# Fitting a minibinder to a Methanococcus methyltransferase

The surface this binder covers is mostly helical, with loops and a little strand mixed in, and it combines aromatic and aliphatic patches with charged side chains. It belongs to a type 12 methyltransferase from Methanococcus, possibly just one domain of that protein.

The target sequence: MEIDWAEHFRKNYAKTQFKSETESKNFWDSFSKNYAKNVLKNERIEKNMNYFKNNFELDENTSILEIGPGPGTYTIPLAKEVKEVTVIEQSTGMIDILKNRMEEEGLTNINIINKRWDDVQLGNDFLNHDIVFSSYSLGVDDMEDSLKKMNDAAKKYCCILTFGTRQAWKEIYNKIGEVLIENDENRKEFGLTYILIYNILHQIGIYADVKITEKPFSQVFCDLDEAVSHYLERFKARGKIYPTKEQISKVKDILSTELTKTEDSFKFEKFSKEAMIYWKKEI

The starting minibinder, 89 residues long: GKKLSKKKRKIVRKLLKNYPEELTEDSISLMELFDNEDPEFFEKLVDMMRKYSSEEIMVVLGIMQVVFGVDYGALMELYSFLKENFVDN

Here is the predicted structure of the unmutated complex.
């Protein structure tokens, strides 16, 4: 049986992508303006690095174990401040990126263990480090075991960066979905929040601190009709939902409440949260 | 728009040498759209997300941090948004 790939593409996404060149261009133009601002902002990394330096006793004698460094977003700046960083990374592609950055920066104090965090053992694969750090990398099979392993591996501190709240864009899509889909039990939530991790830590006798910071998200529209068009595209493309006039009116009412009218625009501004969960190792 | 510089193209090819050549060519095209601030970047990224594995796309986004100095966390938030709203059913 041969798959009709053209039909597969049309059924899943193509109608949204090819429905109107002007409409598609307007959507991506509006989205790209907001994205460009967010992508070019990296103050969060600098702020977190300053917090690490001021609160975790970072110096040239410090050793760090990092779980899941990705392309080295924190690995590289940390390695410039400390004696050594050991990283646990399963992705050879990410390791290649990290090695390229190490070469470019002239860094020789990063040790790479090409394994999953779930598959490494203290004493076999790595030794204790002053600080154990993970940034958005604890997608693990057993969170309690993972947190215990982090604590056992640390001499001084553990630190986890993770989601503090649901992503800001989900809330407005959920409200619109309630109008368009009578029983939308399929709305997805990014479920991992710091609350789960904190409660597990508390139950195993670790009393962590939590620092919440804001991550801004904004969208700007020239008028309310553009905003309605923008938010409806997801439901048209994905769910093939073509709202009635009454439903469009209700979506307009929601957006008029959720957006702030300015002289020249309608603006959505929301803040997501990043959670830093950290604790000092008890002697 | 303008093409990616020779230096940047070499970096992309080096970091994707163990991946299919098709991924390398698509990634160079994607990064040219990004560098030119072309909104077709988002449509191209969604097309690639339907064609390649999650691991392959995450590596490509990691390379964008190397090539452009952009925040990988922000690229991952974009990835999650596009995946949920335009890729997954």
């Amino acid at each position: 049986m041969e798959i009709d790939w053209a039909e597969h593409f049309r059924k899943n996404y193509a109608k949204t992508q090819f429905k109107s060149e002007t409409e598609s261009k307007n959507f991506w133009d509006s989205f790209s303006k907001n994205y460009a601002k967010n992508v070019l902002k990296n103050e969060r990394i600098e702020k977190n690095m300053n917090y690490f330096k001021n609160n975790f006793e970072l110096d040239e004698n410090t050793s760090i174990l990092e779980i899941g460094p990705g392309p080295g977003t924190y690995t590289i700046p940390l390695a410039k401040e400390v004696k050594e960083v050991t990283v646990i990374e399963q992705s050879t592609g990410m390791i290649d990126i990290l090695k390229n950055r190490m070469e470019e920066e002239g860094l020789t104090n990063i040790n790479i263990i090409n394994k999953r965090w779930d598959d490494v053992q203290l004493g076999n694969d790595f030794l204790n480090h002053d600080i154990v750090f993970s940034s958005y990398s604890l997608g693990v099979d057993d969170m309690e075991d993972s947190l215990k392993k982090m604590n056992d591996a640390a001499k001084k501190y553990c630190c986890i960066l993770t989601f503090g709240t649901r992503q800001a864009w989900k809330e407005i899509y959920n409200k619109i979905g309630e109008v368009l889909i009578e029983n939308d039990e399929n709305r997805k939530e990014f479920g991992l929040t710091y609350i789960l991790i904190y409660n597990i830590l508390h139950q195993i006798g670790i009393y962590a601190d939590v620092k919440i910071t804001e991550k801004p998200f904004s969208q700007v529209f020239c008028d309310l009709d553009e905003a309605v068009s923008h938010y409806l595209e997801r439901f048209k493309a994905r769910g093939k939902i073509y709202p009635t006039k009454e439903q469009i009116s209700k979506v307009k009412d929601i957006l008029s409440t959720e957006l702030t009218k300015t002289e020249d625009s309608f603006k959505f501004e929301k803040f997501s949260k990043e959670a830093m969960i950290y604790w000092k190792k008890e002697i | 728009g303008k093409k990616l510089s020779k230096k940047k193209r070499k970096i992309v090819r080096k970091l994707l040498k163990n991946y299919p050549e098709e991924l390398t060519e698509d990634s160079i095209s994607l990064m040219e759209l990004f560098d030119n601030e072309d909104p077709e970047f988002f449509e191209k990224l969604v097309d690639m997300m339907r064609k390649y594995s999650s691991e392959e796309i995450m590596v490509v986004l990691g390379i964008m941090q190397v090539v452009f100095g952009v925040d990988y966390g922000a690229l991952m938030e974009l990835y999650s948004f596009l995946k949920e709203n335009f890729v997954d059913n």

All structures and effects here are computational: a prediction, not an assay, decides each outcome. Every design is built on and compared with the best one so far, which we call the template.

## Helix 1 and helix 4

The binder's L15, in helix 1, rests against the target's D96, I97 and N100. Is L15K a predicted gain, loss, or wash? A large loss. The model can no longer place the binder with confidence, so there are no new contacts to read. A likely reason is that lysine brings a charge where leucine offers a snug, greasy fit against I97.

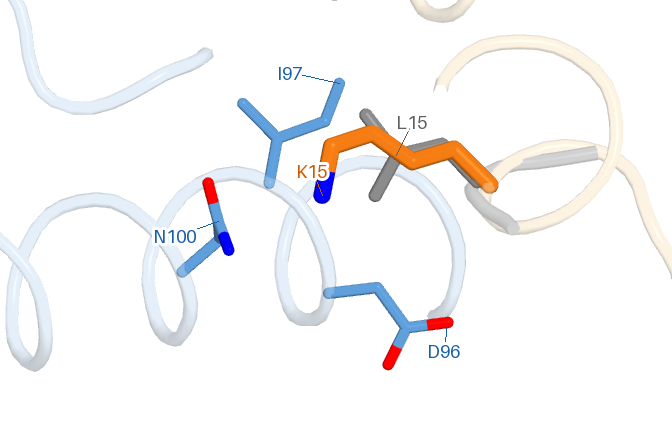
L15K beside the target's D96, I97 and N100, with the old side chain in gray, the new one in orange and target residues in blue. Each close-up shows one of several predicted models, with close polar atoms joined by dashes; some don't hold up in repeat predictions, and the text doesn't count them.

In helix 4, the binder's M58 only grazes the target's M94. How does predicted binding shift, if at all, with M58L? It hardly moves, and the template stays. Leucine makes the same glancing contact, suggesting that this position contributes little.

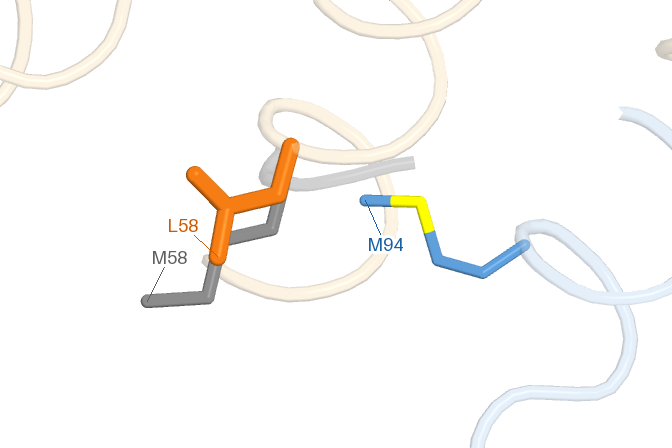
M58L near the target's M94.

L15N/V59Y/S80N replaces that same helix 1 leucine, a helix 4 valine lying against the target's G93, and a helix 5 serine that brushes its Q167. What happens to predicted affinity? It falls sharply, and no reliable pose emerges. Asparagine may be too polar for I97, and tyrosine too bulky for the close approach to G93, but the three substitutions cannot be judged separately.

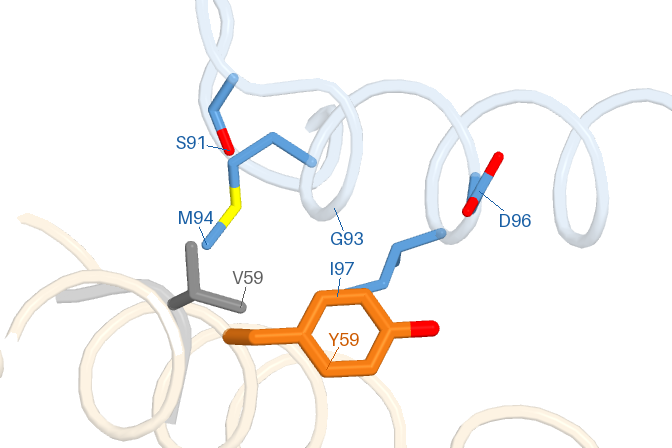
V59Y with the target's S91, G93, M94, D96 and I97.

## Helices 3 and 5 along the aromatic patch

The binder's D47, in helix 3, has no lasting target contact. In helix 5, its E77 forms a salt bridge with the target's K215, while its E84 leans on W169, pairs with K170 and makes a backbone hydrogen bond to R238. Does D47E/E77I/E84P come out ahead, behind, or level in the prediction? Behind.

On the binder, E47 remains unengaged, I77 trades the salt bridge for contact with the target's F217, and P84 loses its hold. The neighboring N85 and F86 also lose interactions. Proline lacks the backbone NH that a helix needs and may unsettle this end of the binder, though the missing charges could matter too.

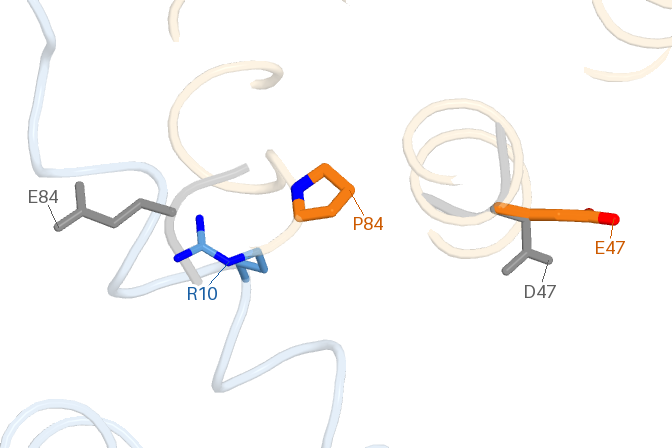
E84P and D47E, with the old binder laid onto the new pose and the target's R10 drawn.

The binder's V46, in helix 3, just reaches the target's W28. Does V46I move predicted binding? Not appreciably. The larger isoleucine settles against the tryptophan, and the binder's E43 gains a hydrogen bond to the target's S24. These additions bring no clear benefit, so the template keeps valine.

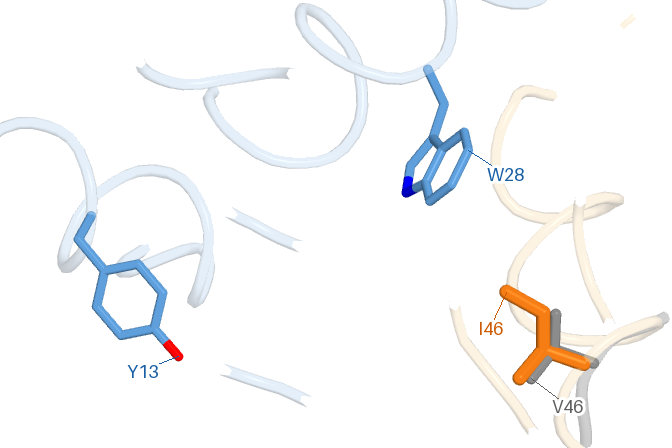
V46I with the target's Y13 and W28.

One turn along, the binder's R50 lies against the target's Y13. What does R50E do to predicted affinity? It holds steady. Glutamate makes no consistent contact, so the arginine's interaction seems dispensable, even when the charge is reversed. The template is unchanged.

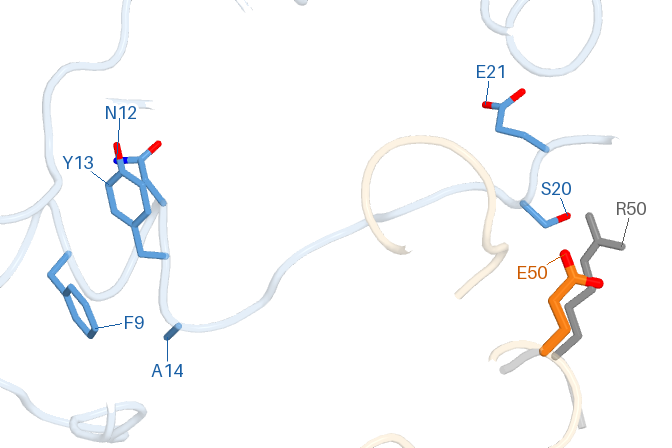
R50E near the target's F9, N12, Y13, A14, S20 and E21.

In helix 5, the binder's L75 has no stable partner and its F86 sits against the target's F27 and W28. Its terminal N89 skims the target's R238. Is L75M/F86D/N89M a gain, loss, or wash in the model? A wash, and it is not carried forward.

The pose shifts. The binder's M75 grazes the target's V39, D86 keeps W28 but loses F27, and M89 spreads across R234, A237 and R238. New contacts also appear at the binder's Y19, V46 and E55. These gains may offset the missing aromatic ring, so we cannot conclude that F86 is unimportant.

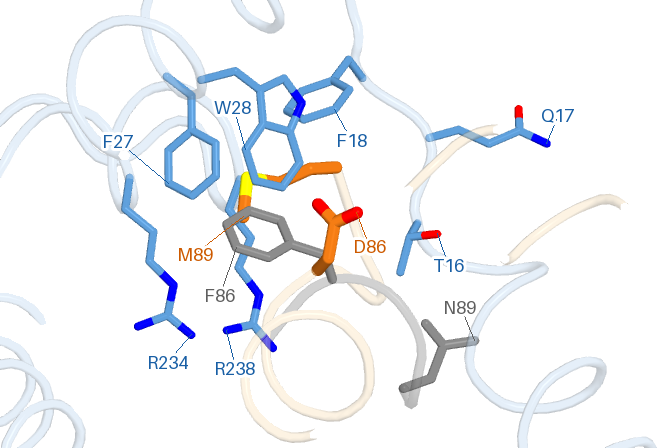
F86D and N89M with the target's F18, F27, W28, R234, R238 and nearby residues.

The binder's L78, midway along helix 5, nestles against the target's F31 and Y35. Which way does predicted binding go with L78M? Neither way, and leucine stays. Methionine gives up F31 but keeps Y35, adding a backbone hydrogen bond to it. The binder's D71 also trades its salt bridge with the target's R44 for contact with N42. Either flexible or branched hydrophobic bulk seems acceptable here.

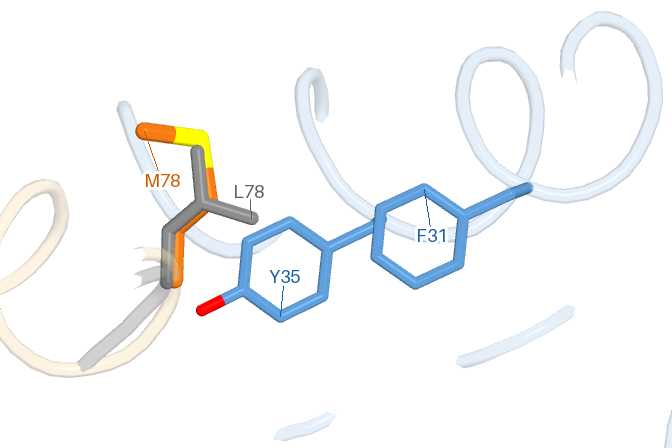
L78M against the target's F31 and Y35.

The binder's P39, in helix 3, touches the target's W28 and D29. Its M58 grazes M94, and its N85, in helix 5, lies along the target's R234 and hydrogen bonds to it. How does predicted affinity respond to P39K/M58S/N85F? It rises, and this design becomes the template.

The new K39 forms a salt bridge with the target's D29, despite coming close to the like-charged K25. S58 still grazes M94, F85 lies against R234, and the binder's V46 closes in on W28. The new charge pair and an aromatic ring beside arginine are both plausible contributors, but neither is tested alone.

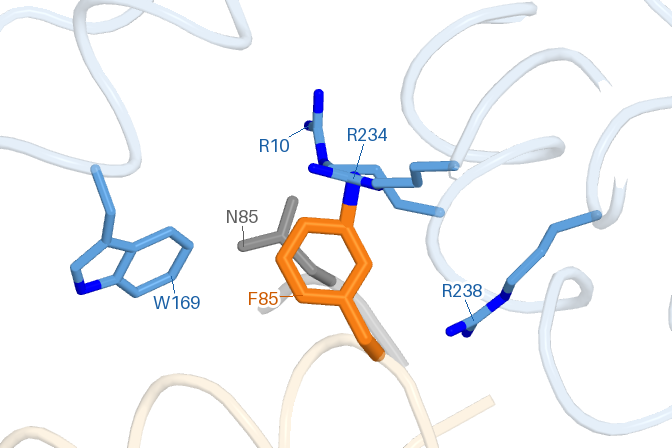
N85F with the target's R10, W169, R234 and R238.

## The I97 patch and the basic residues facing helix 5

In this template, the binder's L15 contacts the target's I97 and N100. Does L15V help, hurt, or change nothing in the prediction? It hurts. Valine keeps I97 but loses N100. Being hydrophobic is apparently not enough, and the shorter side chain probably leaves the site underfilled.

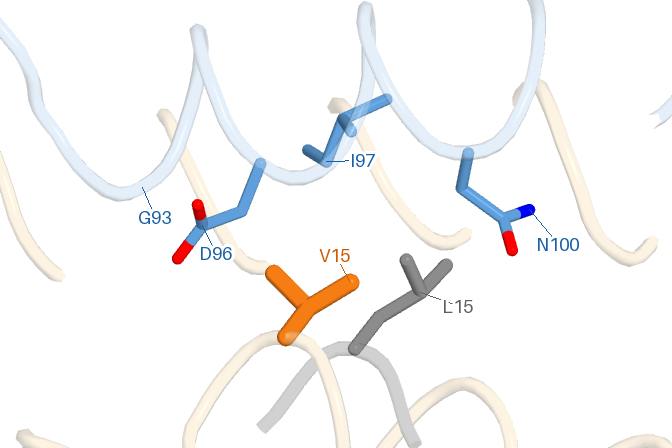
L15V with the target's G93, D96, I97 and N100.

L75R/E77D/S80G alters three residues in helix 5, which respectively touch the target's L40, pair with its K215 and brush its Q167. Where does predicted binding shift? Downward.

The binder's R75 still touches the target's L40, D77 pairs with both R44 and K215, and G80 skims W169. Elsewhere some contacts form, but the binder's K39 loses its salt bridge to D29, F34 leaves L40, and K14 loses a hydrogen bond to N100. Those losses, or glycine's tendency to loosen a helix, may outweigh the extra charge pairing.

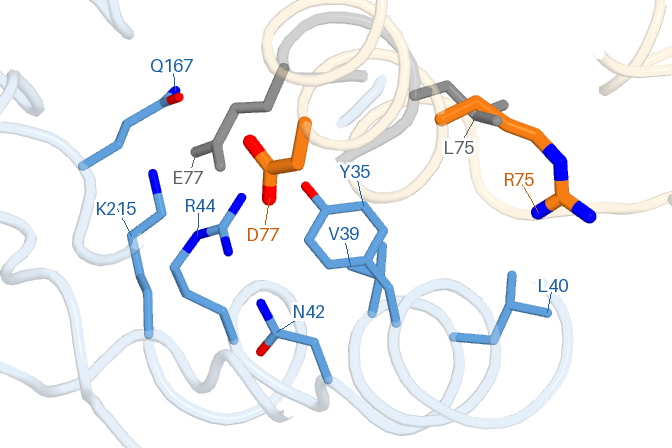
E77D and L75R with the target's Y35, V39, L40, N42, R44, Q167 and K215.

Back in helix 1, what happens to predicted affinity when L15F puts a ring in place of the leucine touching the target's I97 and N100? It falls. Phenylalanine keeps those partners and reaches D96, and helix 5 adds contacts, but the binder's K14 loses its salt bridge to the target's E103. The ring may nudge helix 1 out of position. Together with the valine result, this suggests that the site selects for leucine's size and shape.

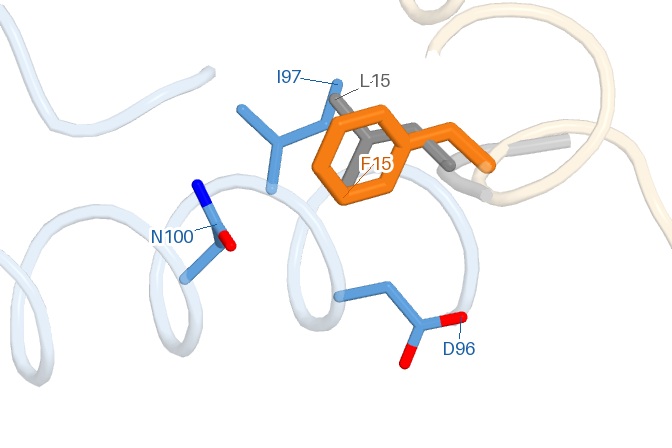
L15F against the target's D96, I97 and N100.

L15P/Q65I/F85Y changes that leucine again, along with a helix 4 glutamine that hydrogen bonds to the target's T73 and the phenylalanine beside its R234. Is it a predicted gain, loss, or wash? A large loss, with no dependable placement of the binder. Proline could distort helix 1, and isoleucine cannot make the side-chain hydrogen bond. With those changes present, we learn little about tyrosine at position 85.

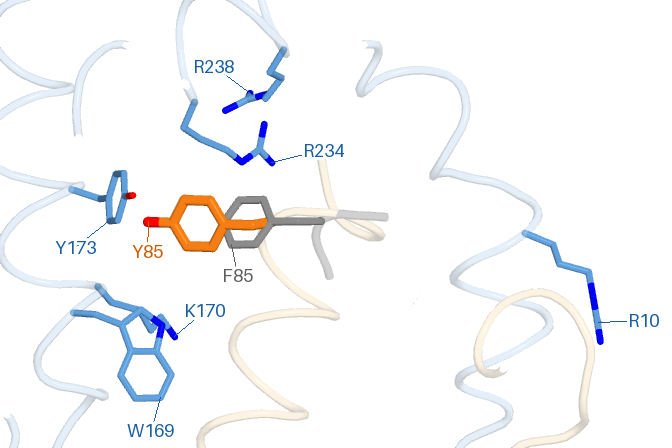
F85Y with the target's R10, W169, K170, Y173, R234 and R238.

The binder's Y19, in a loop, covers the target's G93. Its F34, in helix 2, meets L40, and its E77 pairs with K215. How does modelled binding move with Y19F/F34Q/E77R? Steeply downward. F19 keeps its contact, but Q34 lets go of the target and R77 sits close to the positively charged R44 and K215. Repulsion and lost hydrophobic contact probably both contribute, in unknown proportions.

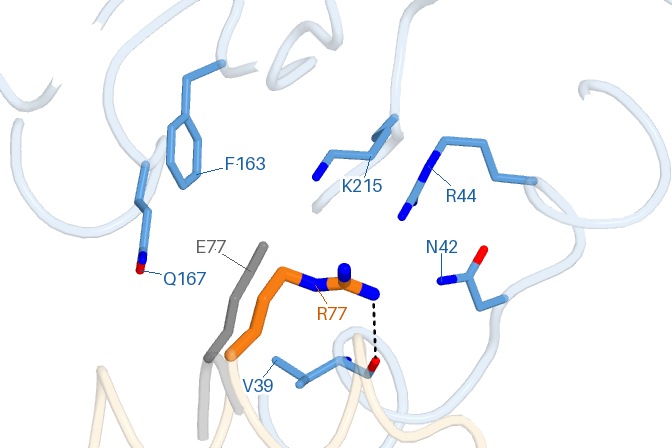
E77R with the target's V39, N42, R44, F163, Q167 and K215.

Near the start of helix 5, the binder's G73 makes only fleeting contact with the target's R44. What does G73Q do to predicted affinity? It rises, and this design becomes the template. Glutamine reaches the target's Y136, while the binder's E77 gains contact with F163 and its L15 with D96. The side chain likely fills space that glycine leaves empty, and it may steady the helix too.

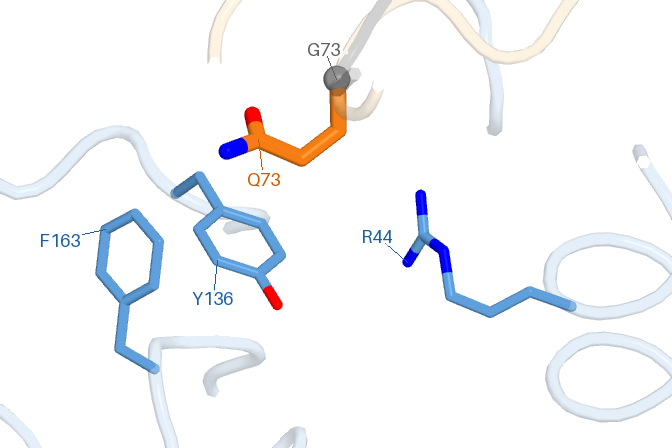
G73Q with the target's R44, Y136 and F163.

## The whole interface

The best design carries P39K/M58S/G73Q/N85F. It is predicted to bind far better than the starting minibinder, with a confidently modelled interface.

Its sequence: GKKLSKKKRKIVRKLLKNYPEELTEDSISLMELFDNEDKEFFEKLVDMMRKYSSEEISVVLGIMQVVFGVDYQALMELYSFLKEFFVDN

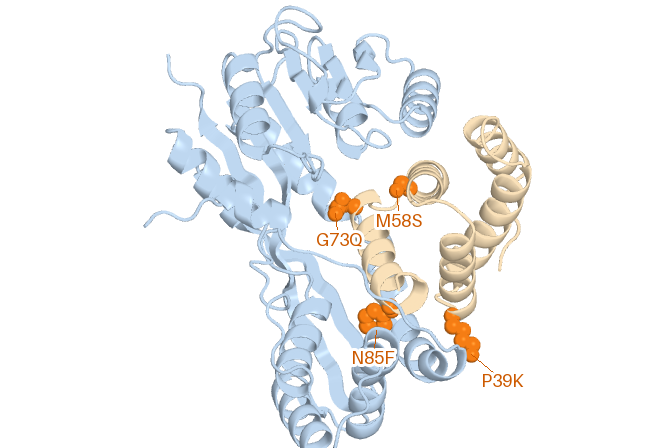
The final complex, with the target in pale blue, the binder in pale orange and side chains that differ from the start as orange spheres.

The predictions favor leucine at binder position 15, against the target's D96, I97 and N100. Lysine, valine and phenylalanine each do worse there on their own. The binder's F42, L78, F81, L82 and F86 provide hydrophobic cover for the target's aromatic patch around F27, W28, F31 and Y35, although most are not varied individually.

Around that core, the favored design matches charges: binder K14 with target E103, K39 with D29, D71 with R44, E77 with K215, and E84 with K170 and R234. Glutamine at binder position 73, reaching the target's Y136, is the only substitution predicted to help by itself. K39, S58 and F85, the last lying against the target's F27, Y173 and R234, are supported only as a set.

Binder positions 46, 50, 58 and 78 tolerate the single substitutions tried. On the evidence of combined changes, the predictions discourage proline at 15 or 84, replacing E77 (especially with a positive charge), and losing the hydrophobic F34. They also show that extra contacts do not always improve a design, particularly when an existing salt bridge is lost along the way.